The target is an RNA polymerase sigma factor from Lachnospiraceae, possibly a single domain of it.

Target sequence: MAEEEKLLMRLKNRKRNAIDEAIEVYTPYLSTVLYNMLGNRLPKEDIEEILSDVFVTLWKNADTIDLEKGTLRAYLAAVARNFALKN

Starting nanobody, numbered sequentially along the chain: QVQLQESGGGLVQPGGSLRLSCAASGSISSILLSGWYRQTPGNQRELVATITSGGKTRYADSLKGRFTISRENAENTVYLQMNSLKPEDTAIYYCKYLILDDSDDLDLYWGQGTQVTVSS

Modelled complex:
């Protein structure tokens, strides 16, 4: 929680190492979310493509994310699910 | 503008080795994720390997142990060492980069592809 707040603050301040950290921290979690949701219906390469799109979205929309309404993990999972469902 | 250039493909006999390279040039602040994908006619692209800016690697399960992804930060280049090549490795190999440019834009870039043919 405090770690997510610090990371999001750095993303809002456009600190370039923040997006690197987000990729390292959240890729294992988001991979598991997507695999459990869609792994038998989607190839692994689709999961990797969705992850890239999620991090592009995070970087572009960091200013709009509000942790009073949920966690950064929950936000990222929702974005990932939305990309997965667009098929 | 970012440009990717793959090289190192070609014709090789079964059991042989090839080393693919993908050099990125242009307005690059950092390369956050790099990877190799491959495609055969009539099929979707499939993941081969990825590497993060911190050096963490991930491989397709079927290729583990035969292929090694690595990167050279000073040259913005990612490599795929392919050993013990089999006819089923015949494909067009594409590199992919997730790049943060000098203008703070984060985007995906794909190479044009390099042909690898494994045949007796």
């Amino acid at each position: 929680m405090a770690e997510e707040e610090k990371l999001l603050m750095r993303l809002k301040n456009r600190k370039r190492n923040a997006i690197d950290e987000a990729i390292e921290v959240y890729t294992p979690y988001l991979s598991t979310v997507l695999y459990n949701m869609l792994g038998n219906r989607l190839p692994k390469e689709d999961i990797e493509e969705i992850l890239s799109d999620v991090f592009v979205t995070l970087w572009k929309n960091a200013d709009t994310i509000d942790l009073e309404k949920g966690t950064l993990r929950a936000y990222l999972a929702a974005v990932a699910r939305n990309f997965a469902l667009k098929n | 503008q970012v440009q990717l250039q793959e090289s190192g493909g070609g014709l090789v006999q079964p059991g042989g080795s090839l080393r693919l390279s993908c050099a990125a040039s242009g307005s690059i602040s950092s390369i956050l994720l790099s990877g190799w994908y491959r495609q055969t006619p009539g099929n979707q692209r499939e993941l081969v390997a990825t590497i993060t800016s911190g050096g963490k690697t991930r491989y397709a399960d079927s290729l583990k142990g035969r292929f090694t992804i690595s990167r050279e930060n000073a040259e913005n280049t990612v490599y795929l060492q392919m050993n013990s090549l089999k006819p089923e490795d015949t494909a067009i190999y594409y590199c992919k980069y997730l790049i943060l440019d000098d203008s703070d834009d984060l985007d995906l870039y794909w190479g044009q592809g390099t042909q690898v043919t494994v045949s007796s």

All structures and binding effects here are computed estimates, and none has been tested by experiment.

We begin with G54T/K96Y/L100S. In CDR2, G54 grazes the target's E24. In CDR3, K96 brushes the target's E48 and S52, while L100 rests against its R16 and W59. This variant is predicted to bind far worse than the starting design. It has no reliable pose. Losing leucine's hydrophobic surface or lysine's charge could explain that, but we cannot separate the three swaps.

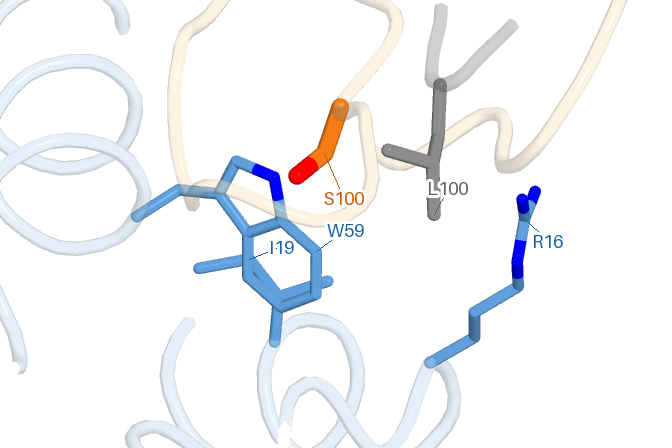
L100S laid onto the earlier pose, with the old side chain gray, the new one orange and target residues R16, I19 and W59 blue. Each close-up shows one of several predicted models, with close polar atoms joined by dashes; some don't hold up in repeat predictions, and the text doesn't count them.

Next is L108N, in CDR3, where leucine lies against the target's S52. The predicted consequence for complex formation is a gain. Asparagine hydrogen-bonds to the target's D53, and an amide probably suits this polar patch better than a hydrocarbon does. We keep it.

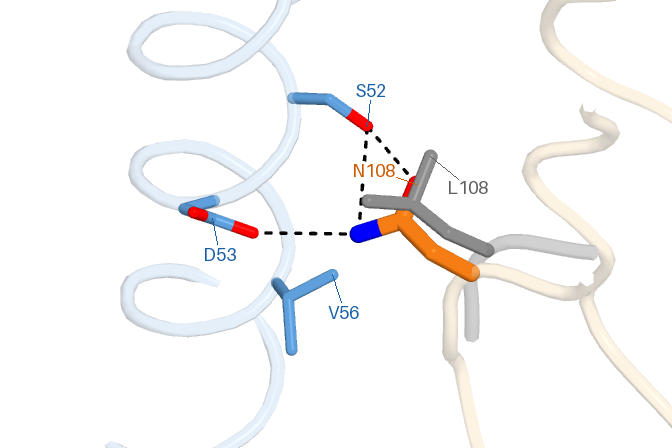
L108N beside target residues S52, D53 and V56.

L100Y/L106W changes two CDR3 leucines: L100, on the target's R16 and W59, and L106, on its I19, V56 and W59. With these swaps, the binder likely ranks far below the best design so far. No dependable pose emerges, perhaps because two aromatic rings crowd the space around W59.

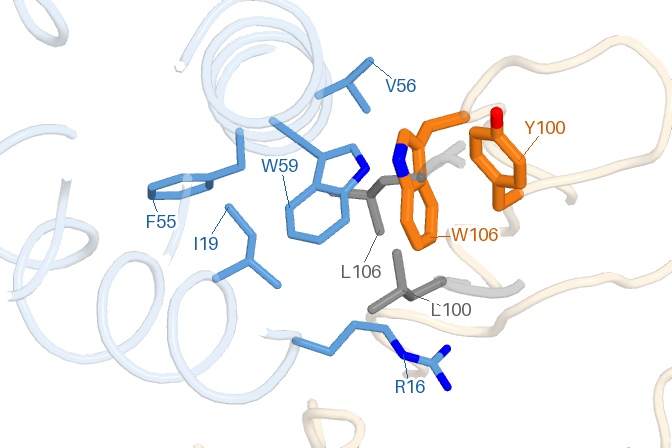
L100Y/L106W with target residues R16, I19, V56 and W59.

In L98T/L100M, we revisit L100 and also change L98, which lightly touches the target's I23, S52 and V56. This binder is predicted to underperform the best design so far. Methionine keeps leucine's partners, but threonine no longer reaches I23. The binder's D104 and D107 gain links to the target's R14 and K60, while its S53 loses a hydrogen bond to D20. Weaker hydrophobic packing may be the cost, from either swap.

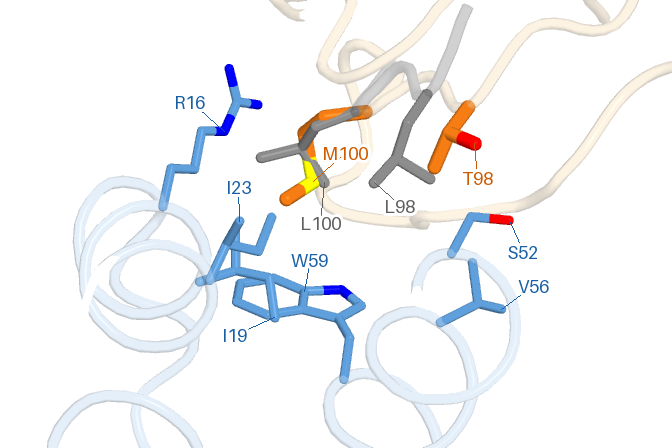
L98T/L100M with target residues R16, I23, S52, V56 and W59.

K56S replaces a CDR2 lysine that has no lasting contact with the target. For complex formation, the prediction is essentially no difference. Serine hydrogen-bonds to the target's E24 and the binder's Y37 and D104 add packing, but N108 loses its bond to the target's D53. These changes may cancel, and we keep lysine for now.

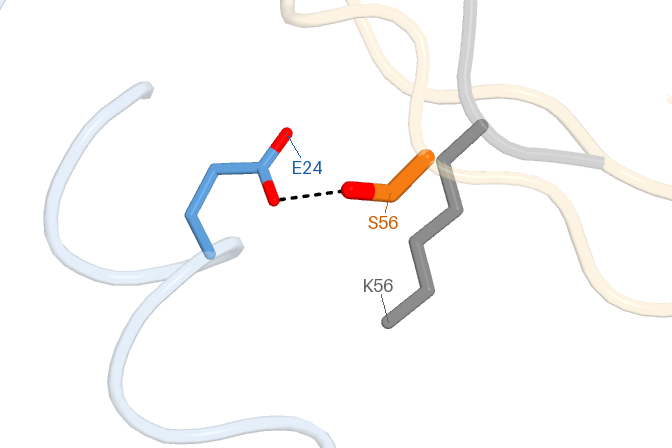
K56S near target residue E24.

Now take G54R, at a glycine that currently has no stable partner. With arginine here, the binder likely ranks above the best design so far. The new side chain forms a salt bridge with the target's D20 and lies against E24. A long, positive residue plausibly complements this acidic stretch of helix, and it is carried forward.

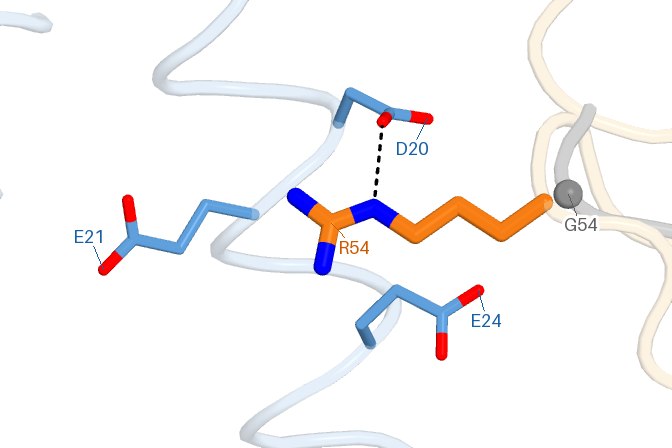
G54R with target residues D20, E21 and E24.

K96I replaces the lysine that skims the target's E48, E49 and S52. This variant is predicted to bind far more poorly than the best design so far. It yields no trustworthy pose. Both variants that remove this lysine have fared that way, which suggests that its charge matters near the two glutamates, however light the contact.

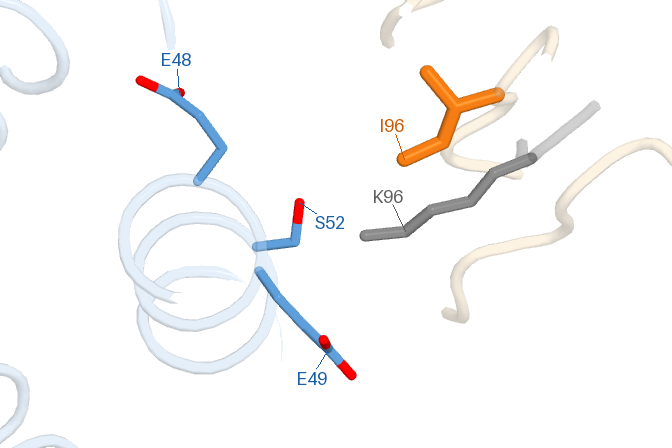
K96I with target residues E48, E49 and S52.

With T52H we return to CDR2, where the threonine has no steady contact at this stage. The predicted consequence for complex formation is a loss. Histidine does reach the target's I23, so the contacts don't explain the result. The ring may simply fit this spot less well.

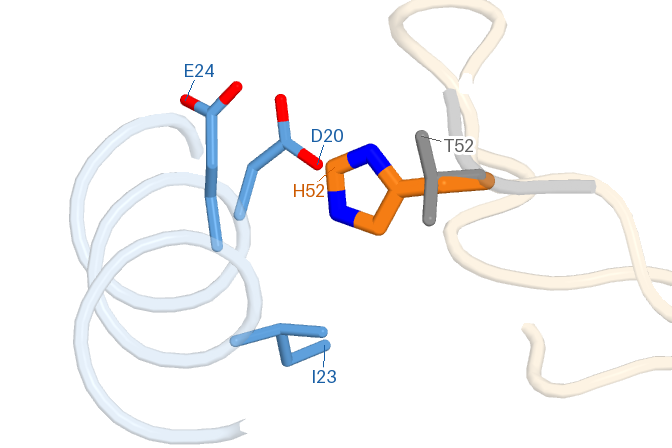
T52H with target residues D20, I23 and E24.

D107S changes a CDR3 aspartate that just grazes the target's V56. With serine, the binder likely ranks alongside the best design so far. The new residue has no regular partner, and N108 loses its bond to the target's D53. Neither contact seems essential, and we leave this swap behind.

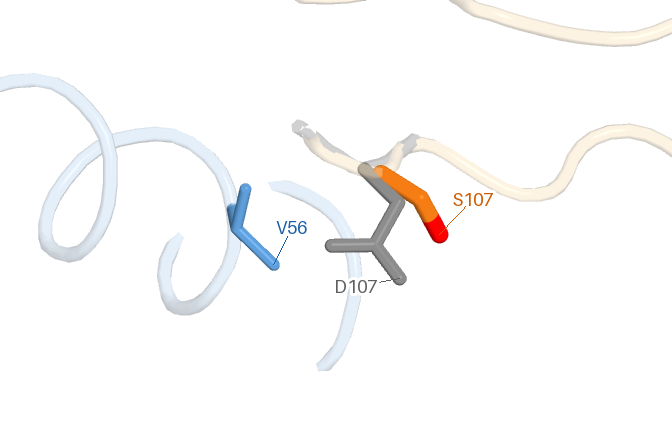
D107S near target residue V56.

R54G/L98Y replaces the arginine that engages the target's D20 and E24, along with the leucine that brushes its I23 and V56. This binder is predicted to fall far short of the best design so far. No convincing pose is found. Glycine gave a workable complex earlier, so I suspect tyrosine's bulk, although that swap is never tried alone.

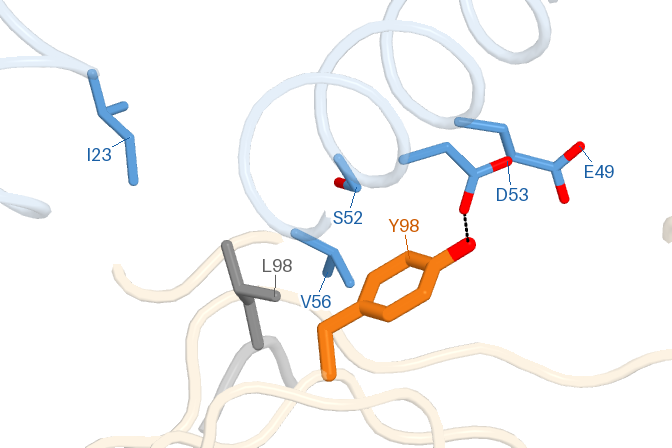
L98Y with target residues I23, E49, S52, D53 and V56.

Consider L33I/K56S. L33, in CDR1, is in faint contact with the target's S52, and K56 still lacks a partner. For complex formation, we get a predicted gain. Isoleucine settles against the target's I23 and serine bonds to E24. The binder's T52 and R54 pack more extensively on that helix, although N108 loses its bond to the target's D53. K56S alone was neutral, which points toward the new hydrophobic contact, but that test preceded G54R. Both swaps stay.

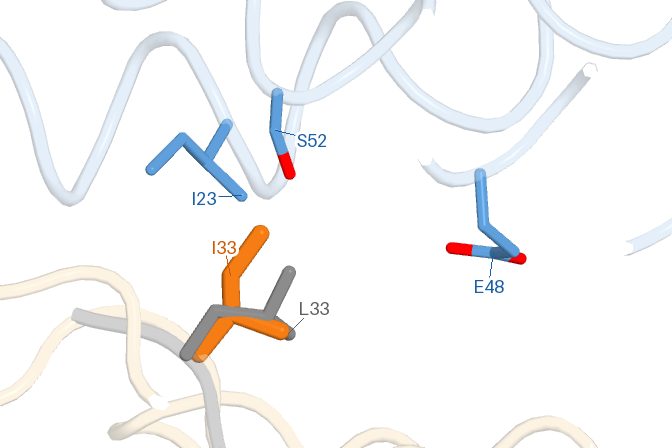
L33I with target residues I23, E48 and S52.

L32Y/R54H/D104Y changes all three CDRs. L32 sits on the target's I19, D20 and I23, and R54 lies along D20, E21 and E24, with a salt bridge to D20. D104 forms salt bridges with the target's R14 and R16 and also contacts W59. With these swaps, the binder likely ranks far below the best design so far. Y32 adds contacts with R16, H54 hydrogen-bonds to D20, and Y104 still touches R14 and W59. But all three salt bridges disappear, as do the contacts of the binder's T52 and S56 with E24. Losing that charge pairing may outweigh the new packing.

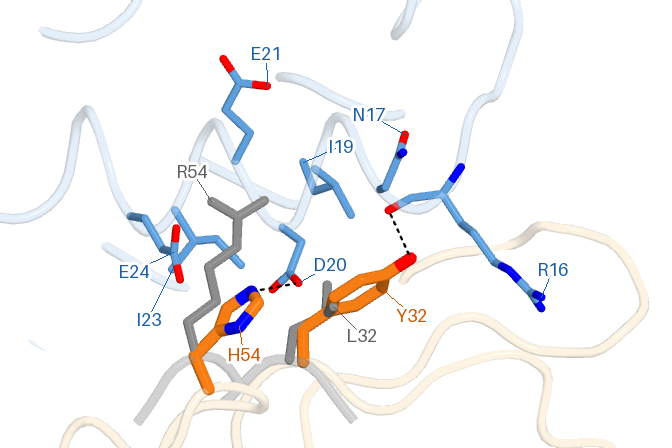
L32Y/R54H with target residues R16, I19, D20, E21, I23 and E24.

Next comes S29A/L106I/D107G. S29, in CDR1, touches and hydrogen-bonds to the target's R16, L106 lies on its I19, V56 and W59, and D107 has no consistent contact. This binder is predicted to outperform the best design so far. Alanine still rests on R16, isoleucine trades I19 for the target's K60, and glycine remains unengaged. N108 now bonds to the target's S52, while L32 loses contact with D20 and R54 loses its salt bridge. CDR3 may be seated better, but no single swap can take the credit. We keep all three.

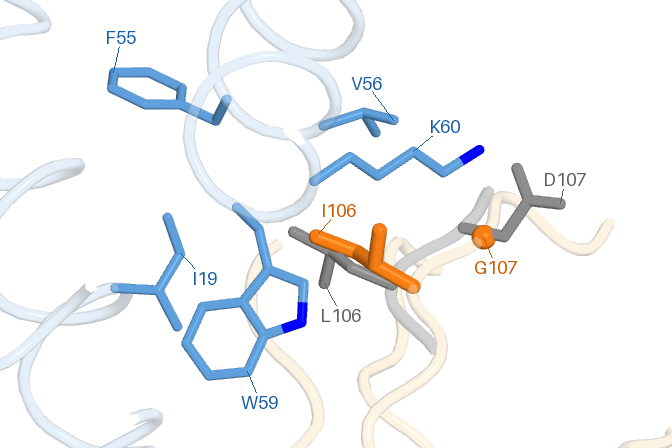
L106I/D107G with target residues I19, V56, W59 and K60.

D102E lengthens a CDR3 residue whose backbone hydrogen-bonds to the target's R16. The predicted effect on complex formation is about nil. Glutamate keeps the charge and the same bond, which presumably cares little about side-chain length. Aspartate stays.

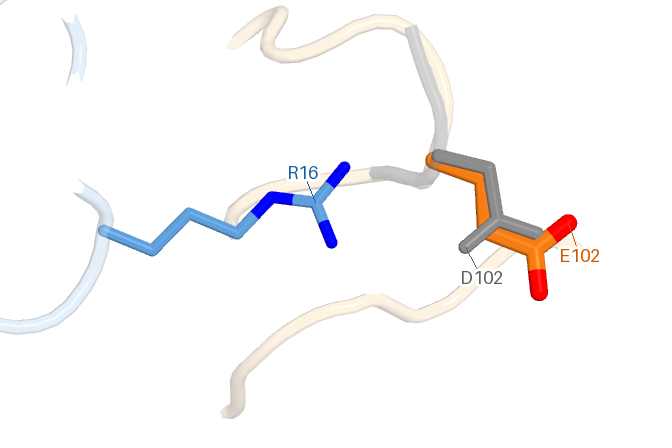
D102E beside target residue R16.

A29W/S53T replaces the alanine on the target's R16 and the CDR2 serine that hydrogen-bonds to its D20. With this pair, the binder likely ranks below the best design so far. Tryptophan extends its contact to the target's N17, while threonine touches D20 without the hydrogen bond. Either the missing bond or the added bulk could be responsible.

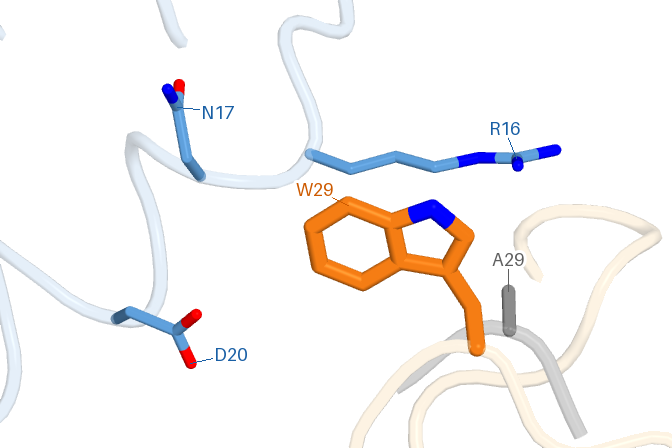
A29W with target residues R16, N17 and D20.

Now we try R54G alone, with arginine lying against the target's D20, E21 and E24. This variant is predicted to match the best design so far. Glycine bonds to E24 through the backbone. Arginine had already lost its salt bridge, which may be why its earlier advantage has faded. We retain it nonetheless.

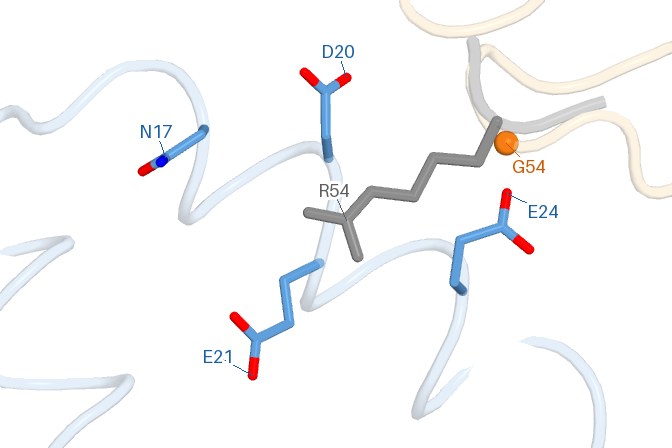
R54G with target residues D20, E21 and E24.

Y59L changes a CDR2 tyrosine that only skims the target's K44. The predicted consequence for complex formation is no real difference. Leucine makes no lasting contact, so the position is probably peripheral, and tyrosine stays.

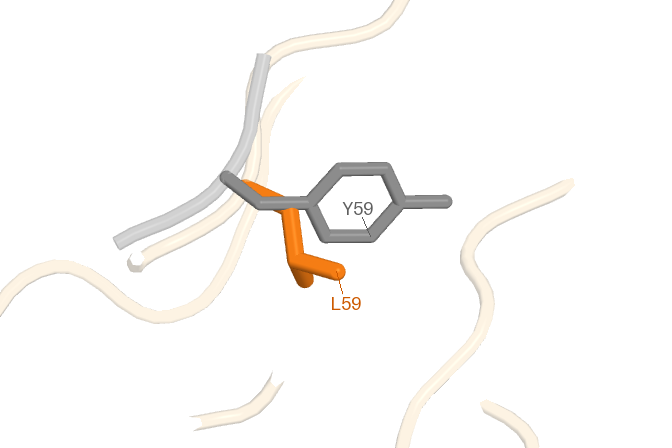
Y59L, with no target residue close enough to be drawn.

The best design overall therefore carries S29A/L33I/G54R/K56S/L106I/D107G/L108N. It has a confidently modeled interface and is predicted to bind far better than the starting nanobody.

Final sequence: QVQLQESGGGLVQPGGSLRLSCAASGSIASILISGWYRQTPGNQRELVATITSRGSTRYADSLKGRFTISRENAENTVYLQMNSLKPEDTAIYYCKYLILDDSDDIGNYWGQGTQVTVSS

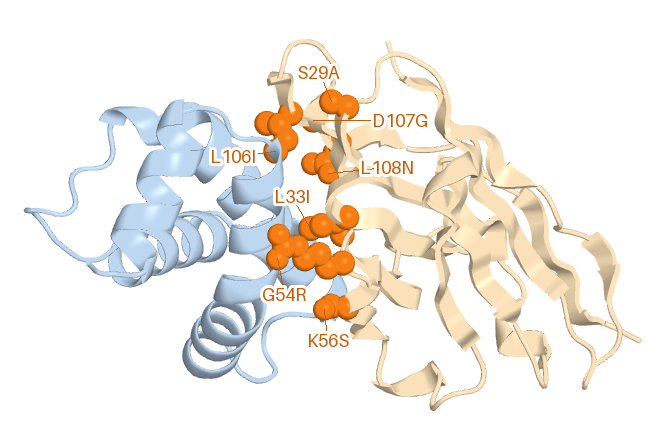
The final complex, with the target pale blue, the binder pale orange and side chains that differ from the start as orange spheres.

So what does this target want? The predictions favor aliphatic side chains on its hydrophobic patches: the binder's L32 and I33 at I23, and L100 and I106 around W59. On the target's acidic D20 and E24, they favor small hydrogen-bonding residues, the binder's T52, S53 and S56. Arginine at binder position 54 helps in one setting and is dispensable in another, and the polar N108 suits the target's S52 and D53.

The predictions also favor keeping complementary charges: the binder's K96 near the target's E48 and E49, R58 on E48, D61 on K44, and D104 on R16. Of these, only K96 is changed on its own. The framework residues Y37 and L47 add packing on the target's E45, though neither is varied.

Binder positions 59, 102 and 107 tolerate the swaps tried. What the predictions discourage is removing K96 or adding rings at the interface. Every variant that introduces an aromatic side chain is predicted to bind worse, even when it makes new contacts, though most carry other swaps too.